# Fitting a minibinder to a DUF3617 domain-containing protein

One asparagine stands out in this binding site, a polar side chain on a sheet rich in methionine and other hydrophobic residues. It belongs to the target, a DUF3617 domain-containing protein from Pseudomonadota.

Target sequence: MRSMMLVSLAACMALGACGKGGESVSMTNASMDQVAKVQAAKLQPGQWEMRMEQVSSETTGGSGTLPAMPKMPPSTTKVCLTEAQVNDPKAVFGGAPQMQKNCVYDSFTMRGGKIDAKLHCDMGNIKVEGTNSGTFTETAFTSESHSTVSGLPGGMTTKSHMKMDARRLGECQPGDLKAGDTKAPPQG

The starting 89-residue minibinder: NKNEREQLVERSVKAFEEFLRKNYPDESDEDIERAVELFEAFASGEEVEEKDEDFPPPLAEALKAFILSFLAEAHAYFFFRTVMSQLSN

This is the structural model for those sequences.
């Protein structure tokens, strides 16, 4: 039994190398640029309705005197995704500049319109650990995210469960928001 | 037109100010406005030092809680937008 399991473990280690050929692969310390090389279905340009919902959020730690934070209501926005933006991967980075420069994917897998990822960020005295899963087509995307954000003096921790989805409605309309820009500078 | 990120920041800043004014009505307008401005700068992506302890303790703790909560939202948004960027190739 143990000798057979040791031989099987050796064969599994060799098959582990073979397992990289078409299945889920865990990439360690994957940068945004490395993840961007993963091919996916092309989104259609147009008017996209984007929804974001906080399923739960809990903050613990600190002095214990913080009033209960309100649950954020679901939000829905209509965004114009132009053909130029569909073809420019940098358009997504302007949405979360704090994440862009301080985060890496511990794993990122994409297969058959399904995505699974783990991410961590180190922002000095703040740490983020997150997991994400989602499905997509050329006209729709859904995802769930779980995050643990911790740090700052006092040792606070926030755990959050978020759901997001987007779908293409048709052609862009006047008044649609612009999709996020990678170079929108902070003003202050 | 306003972009979607600017709307996320505006929503978060509004929620923070409403929370402060509701829960700490006896704190000065000046202290509340400073806390809101610092949070807005952070949410907008500016390099902000969170070590600034110029605020009364309840405002400082509320600011920390909202910073962490904002990063949790930003994480979900960042993943969502990362996937959308895959589709430009």
């Amino acid at each position: 039994m143990r000798s057979m399991m040791l031989v099987s473990l050796a064969a599994c280690m060799a098959l582990g190398a073979c397992g990289k050929g078409g299945e889920s692969v865990s990439m360690t310390n994957a940068s945004m640029d490395q993840v961007a090389k993963v091919q996916a279905a092309k989104l259609q340009p147009g008017q996209w309705e984007m929804r974001m919902e906080q399923v739960s959020s809990e903050t613990t730690g600190g002095s214990g005197t913080l009033p209960a934070m309100p649950k954020m209501p679901p939000s829905t926005t209509k965004v114009c995704l132009t053909e130029a933006q569909v073809n420019d991967p940098k358009a997504v980075f302007g949405g979360a500049p704090q994440m862009q420069k301080n985060c890496v994917y511990d794993s990122f897998t994409m297969r058959g319109g399904k995505i699974d990822a783990k991410l961590h960020c180190d922002m000095g005295n703040i740490k983020v650990e997150g997991t994400n899963s989602g499905t997509f087509t050329e006209t729709a995307f859904t995802s769930e995210s779980h995050s643990t954000v911790s740090g700052l003096p006092g040792g606070m921790t926030t755990k959050s469960h978020m759901k997001m989805d987007a779908r293409r409605l048709g052609e862009c309309q006047p008044g649609d928001l612009k999709a996020g820009d990678t170079k929108a500078p902070p003003q202050g | 037109n306003k972009n979607e990120r600017e709307q996320l920041v505006e929503r978060s800043v509004k929620a923070f100010e409403e929370f402060l004014r509701k829960n700490y009505p006896d704190e000065s307008d000046e202290d509340i406005e400073r806390a809101v401005e610092l949070f807005e700068a952070f949410a907008s992506g500016e390099e902000v030092e969170e070590k600034d302890e110029d605020f009364p303790p309840p405002l400082a703790e509320a600011l920390k809680a909202f910073i962490l909560s904002f990063l949790a939202e930003a994480h979900a948004y960042f993943f969502f937008r990362t996937v959308m960027s895959q589709l430009s190739n």

That asparagine is target N132, and the binder lays its third helix across it. All structures and binding verdicts here are computed, with no experiment behind them. Each design is built on the running best, and its swaps carry forward only if it ranks higher.

## The N-terminus and helix 1

N3->T changes a binder loop residue resting against target K178. Predicted affinity matches the starting design. Threonine keeps that contact and adds target T182, to no evident benefit.

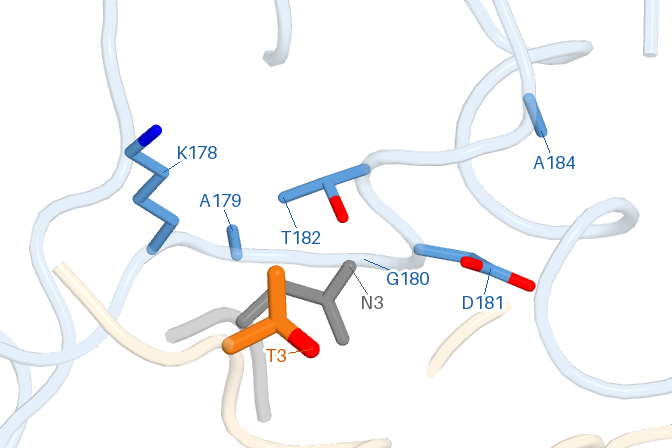
N3->T near target K178 and T182, with the old side chain gray, the new one orange and target residues blue. Throughout, dashed lines are the polar contacts of just the one model drawn; the discussion ignores those that don't recur across predictions.

F19->Y adds a hydroxyl to a helix 1 ring lying against target L66, P67, M69 and P70. The computed verdict is neutral. Tyrosine hydrogen-bonds to the P67 backbone but leaves L66, plausibly an even trade.

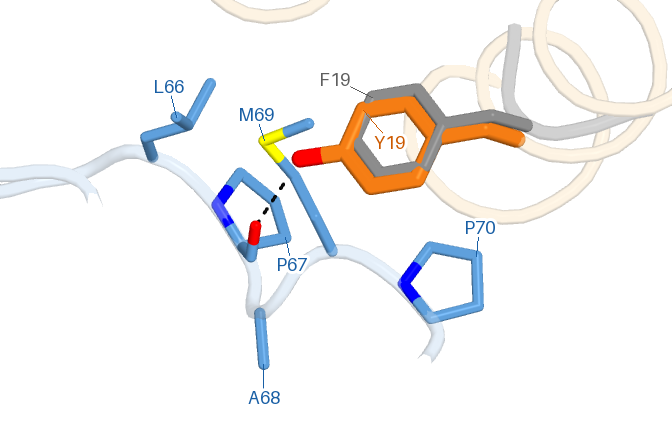
F19->Y beside the target loop from L66 to P70.

N1->M replaces a residue that touches target K178 and hydrogen-bonds to the backbone of target D176. The swap leaves modelled affinity about the same. Methionine keeps only the K178 contact, and nearby backbone bonds disappear, suggesting that they contribute little.

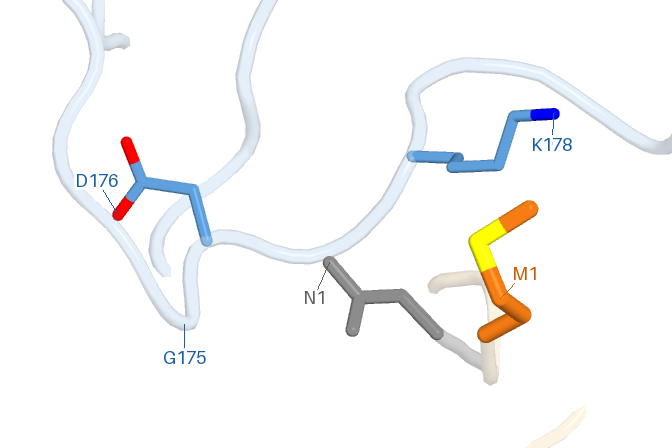
N1->M near target D176 and K178.

## The sheet and its neighboring loop

In K2->Y + F66->Y + F79->N, the old lysine shares a backbone bond with target K178, binder F66 touches target M69, and binder F79 sits among target I115, A117, N132 and S143. The design is predicted to be affinity-neutral. Binder Y2 only grazes the target, Y66 keeps its contact, and N79 retains just target N132. The large ring at 79 appears dispensable, at least in this combination.

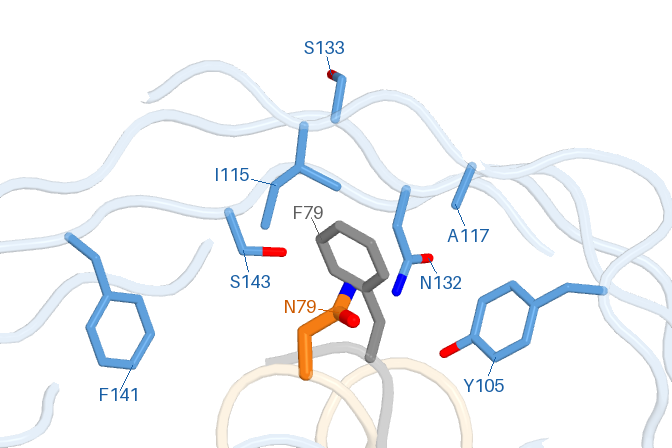
F79->N among target I115, A117, N132 and S143.

F19->H + H75->I + F79->Y revisits two of those rings and replaces binder H75, which touches target G130 and hydrogen-bonds to N132. Predicted affinity falls far below the running best. Binder Y79 keeps the old ring's neighbors, H19 holds only target P70, and I75 meets target M99 and V128. Isoleucine's side chain cannot bond to N132, a plausible cause, though no swap is isolated.

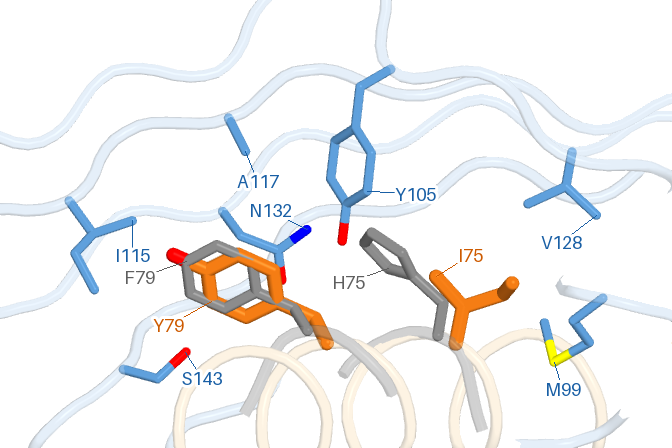
F79->Y and H75->I with target M99, I115, V128 and N132.

R5->F alters a helix 1 arginine that lies along target G94, G95 and P97 and bonds to the G94 backbone. The computed verdict is stabilizing for binding, and this becomes the running best. The ring lies against target G95, A96 and P97. These small residues leave the loop accessible to a flat hydrophobic face, which probably outweighs the lost hydrogen bond.

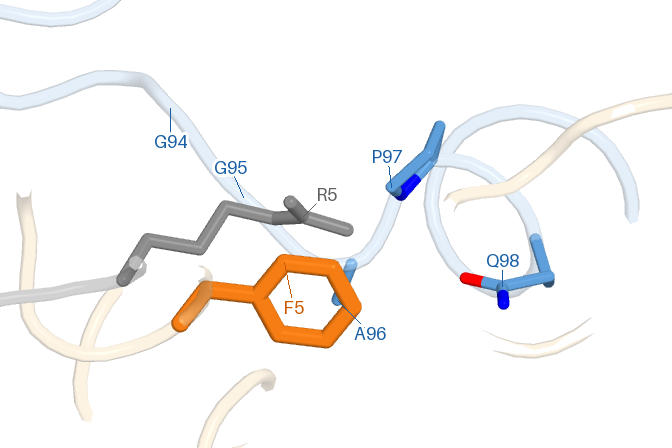
R5->F against the target loop from G94 to Q98.

A72->L enlarges a helix 3 residue that only brushes target S147, V149, S160 and M162. The swap sharply reduces predicted affinity. Leucine contacts target S147, T148, V149, T158 and S160, but more contact need not mean a better fit: it probably crowds this largely polar patch.

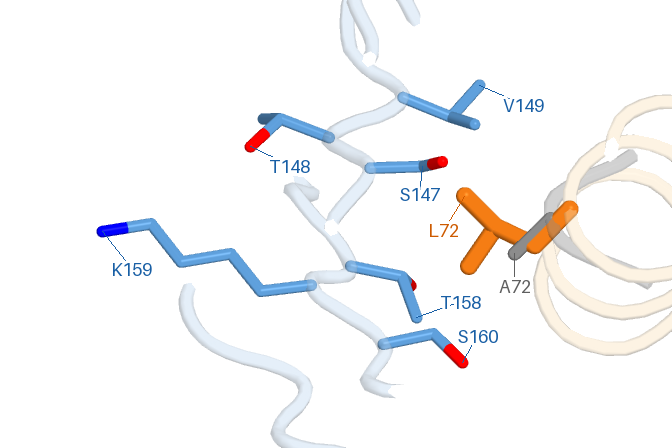
A72->L facing target S147, V149, T158 and S160.

E73->Y + Y77->F + F79->L changes residues touching target M162, G95 and the I115 patch, respectively. The design is modelled as strongly affinity-reducing. The new tyrosine adds target Q54 and M72, phenylalanine meets M52, and leucine meets L119 and N132. Binder H75, though unchanged, loses its hydrogen bonds to target N132 and S147, so the helix may sit less well.

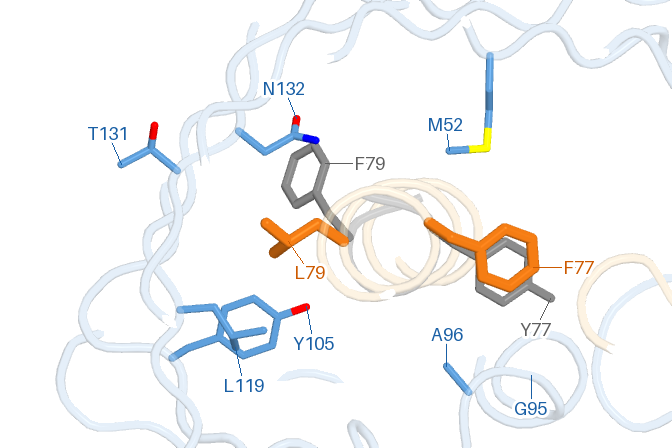
F79->L and Y77->F with target M52, G95, L119 and N132.

H75->Q + Y77->F replaces the histidine making those bonds and the tyrosine beside target G95. Expected affinity is level with the running best. Glutamine bonds to both target N132 and S147, while phenylalanine touches target M164. This supports a hydrogen-bonding role for position 75 and makes Y77->F an unlikely sole cause of the previous drop.

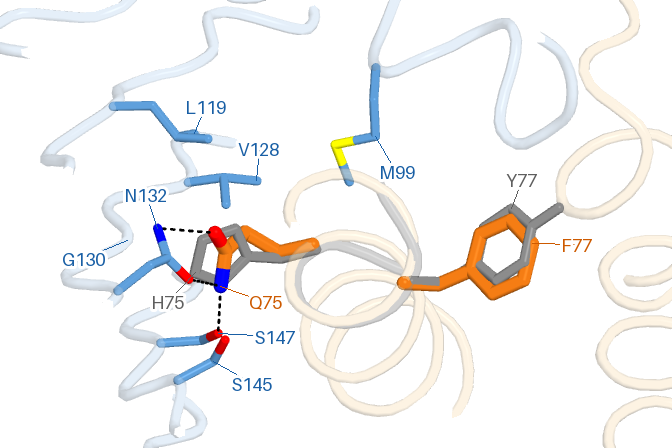
H75->Q and Y77->F with target L119, N132 and S147.

## The ends of helices 1 and 3

In E4->V + R81->M, the old glutamate touches target M50 and V79, and the arginine bonds to the backbone of target V92. The prediction is neutral for binding. Valine adds target L177 and a backbone bond to K178, while methionine touches V92 without the hydrogen bond. Gains and losses may cancel.

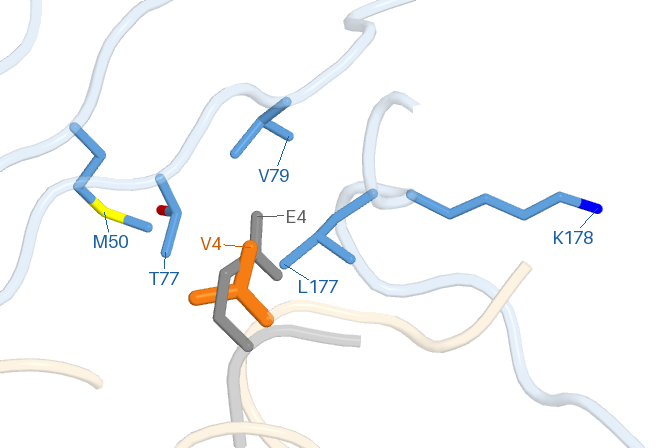
E4->V near target M50, V79 and L177.

A76->M + L87->P changes an alanine facing target M162 and M164, and a leucine that touches target L43, M110 and F136 and shares a backbone bond with L43. The pair leaves predicted affinity about unchanged. Methionine spreads across the sheet, reaching target M52 and S143 through S145. Proline, lacking a backbone NH, loses the L43 bond and lies by target K37 through Q39, perhaps offsetting any gain.

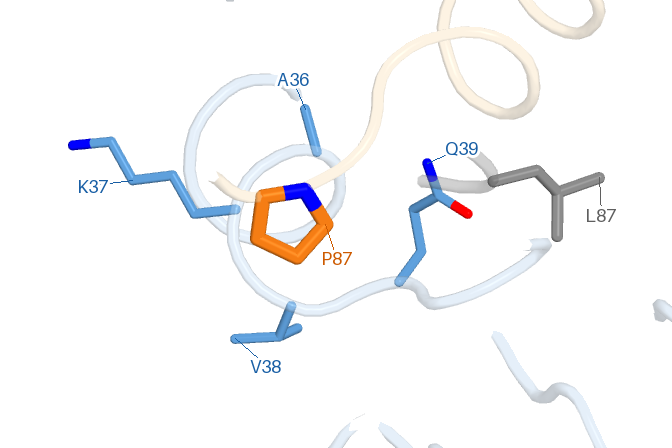
L87->P near target K37, V38 and Q39, with the old binder laid onto the new pose.

E4->L + E50->L removes two binder charges, the first beside target M50 and V79, the second without a consistent partner. The design is predicted to be affinity-enhancing, and both swaps carry forward. Binder L4 meets target T77, F93 and L177, the start of helix 1 forms backbone bonds with target V92 and F93, and binder L50 reaches target L152. Leucine probably suits these oily surroundings, but neither swap is tested alone, and the valine design suggests that removing the charge at 4 may not suffice.

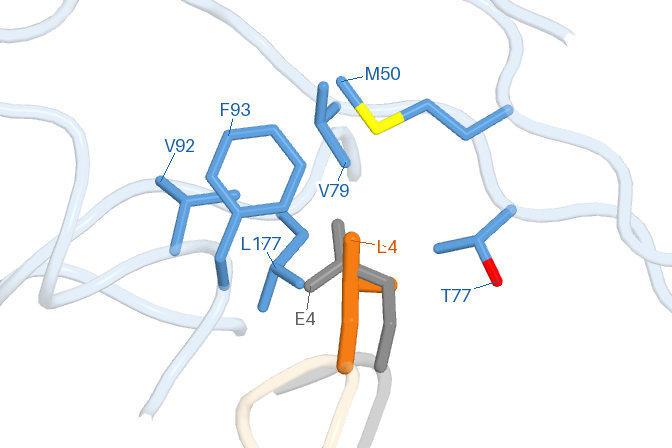
E4->L among target T77, V92, F93 and L177.

## The central helix and the rim

A72->S + Y77->F changes the alanine near target S147 and a tyrosine that now touches target F93 and M164 and bonds to the F93 backbone. Computed affinity matches the running best. Serine bonds to S147, while phenylalanine keeps the packing without the hydroxyl's bond. Compared with leucine, serine suggests that position 72 tolerates a small side chain.

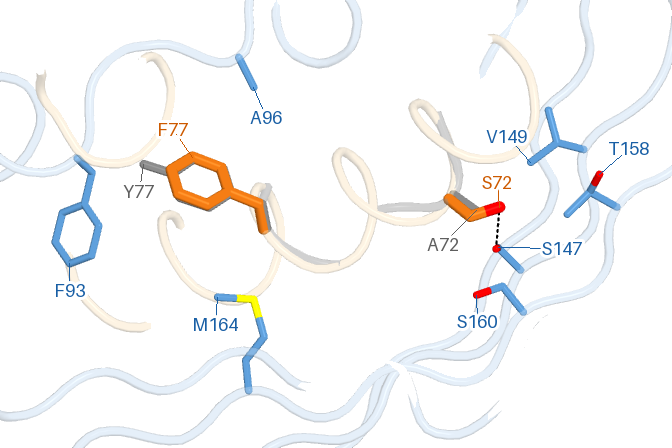
Y77->F and A72->S with target F93, S147 and M164.

N1->H replaces a residue now just skimming target T182 and K183. The modelled verdict is neutral. Histidine reaches target L177, but as with methionine, the chain's tip seems to matter little.

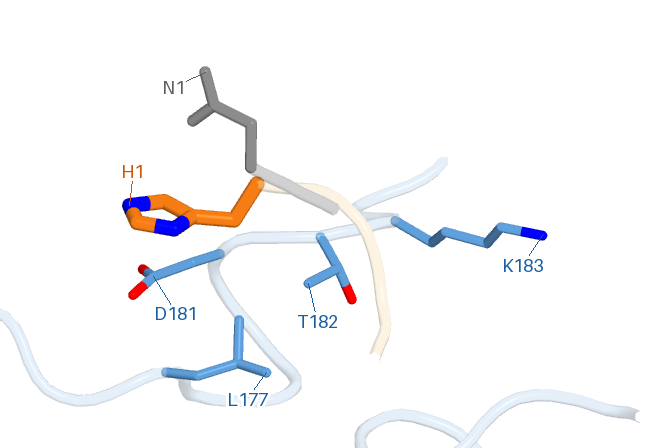
N1->H near target L177, T182 and K183.

In D52->I + E61->Y, the old aspartate hardly reaches target P153, while the glutamate bonds to target S63 and touches M156. The swaps have little effect on predicted affinity. Isoleucine finds target L152, and tyrosine lies along target G62, G64, T65 and L66, bonding to the G61 backbone. Losing the S63 bonds and some N-terminal contacts may balance this.

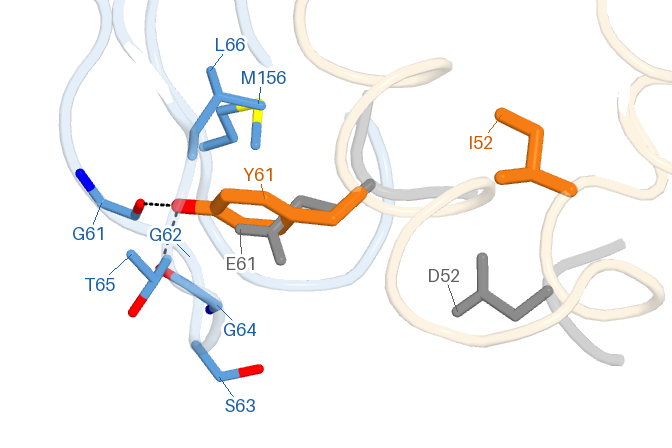
E61->Y and D52->I with target G61 through L66 and M156.

D52->F + F78->E + S88->T changes that same aspartate, a ring among target M32, A96, M99 and Q100, and a serine bonded to the backbone of target V86. The design is computed to be affinity-enhancing and becomes the running best. Binder F52 covers target L152 and P153. Glutamate keeps the old ring's neighbors and bonds to the A96 backbone, while threonine keeps the V86 bond and adds target L43. Any of these could contribute. The glutamate bond deserves caution, since a charged carboxylate needs a backbone NH as its partner.

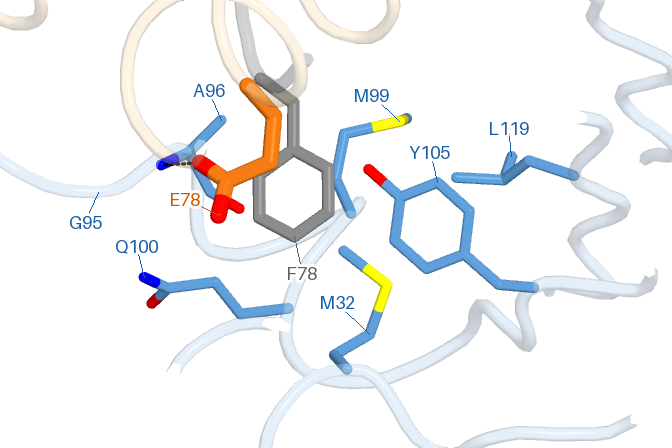
F78->E among target M32, A96, M99 and Q100.

L71->W + F79->R replaces a leucine touching target Q98, M99, M123, I126 and V149, and the ring on the target's I115 patch. Predicted affinity decreases relative to the running best. Tryptophan keeps all those neighbors except Q98, while arginine leaves target I115 and A117 and bonds to target Q100 and Y105. Extra bulk or a partly buried charge could be responsible.

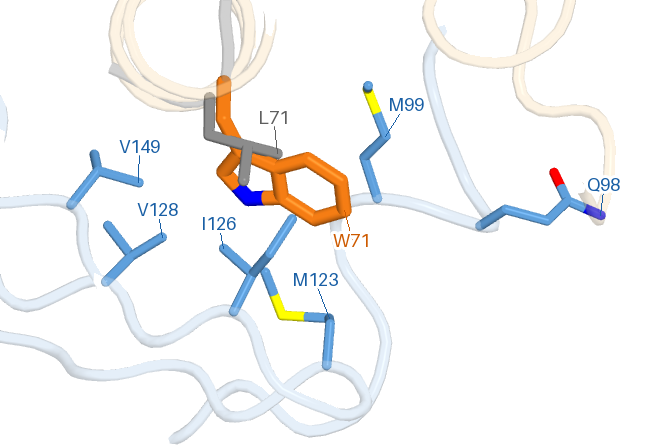
L71->W among target M99, M123, I126 and V149.

Y24->V shortens a binder loop residue leaning on target P67. The predicted verdict is neutral for binding. Valine only grazes target L66, so the ring's contact at this edge looks expendable.

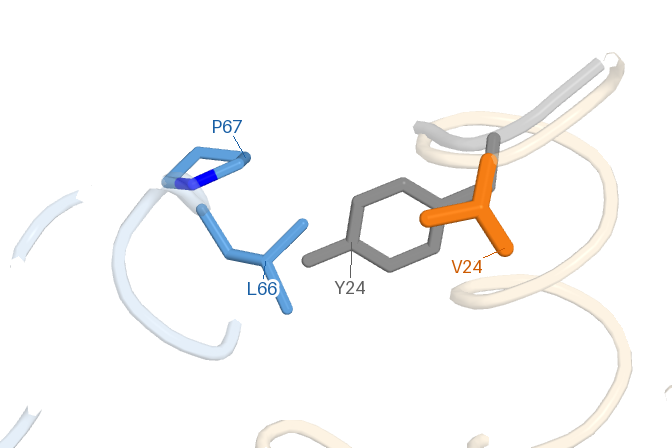
Y24->V beside target L66 and P67.

## What this target wants

The overall best carries E4->L + R5->F + E50->L + D52->F + F78->E + S88->T. It ranks far above the start, with a confidently predicted interface.

Its sequence: NKNLFEQLVERSVKAFEEFLRKNYPDESDEDIERAVELFEAFASGEEVELKFEDFPPPLAEALKAFILSFLAEAHAYEFFRTVMSQLTN

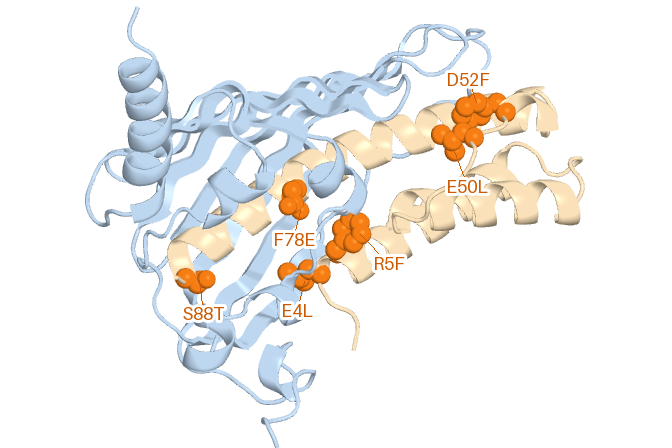
The whole final complex, with the target pale blue, the binder pale orange and side chains that differ from the start as orange spheres.

The predictions favor a helix 3 that meets the sheet with hydrophobic residues at binder positions 68, 71, 79, 80, 83 and 84. Within that face, they favor a small residue at 72 and histidine or glutamine at 75 to hydrogen-bond with target N132.

Around this core, the clearest single gain is phenylalanine at binder position 5, against target G95 through P97. Leucines at 4 and 50 are favored as a pair, although only the first still contacts the target in the final model. Binder F52, E78 and T88 are likewise supported only as a group. Positions 1 to 3 and 24 appear tolerant.

The predictions argue most directly against leucine at 72. They also disfavor the combinations that break the bond from position 75 to target N132, and tryptophan at 71 paired with arginine at 79.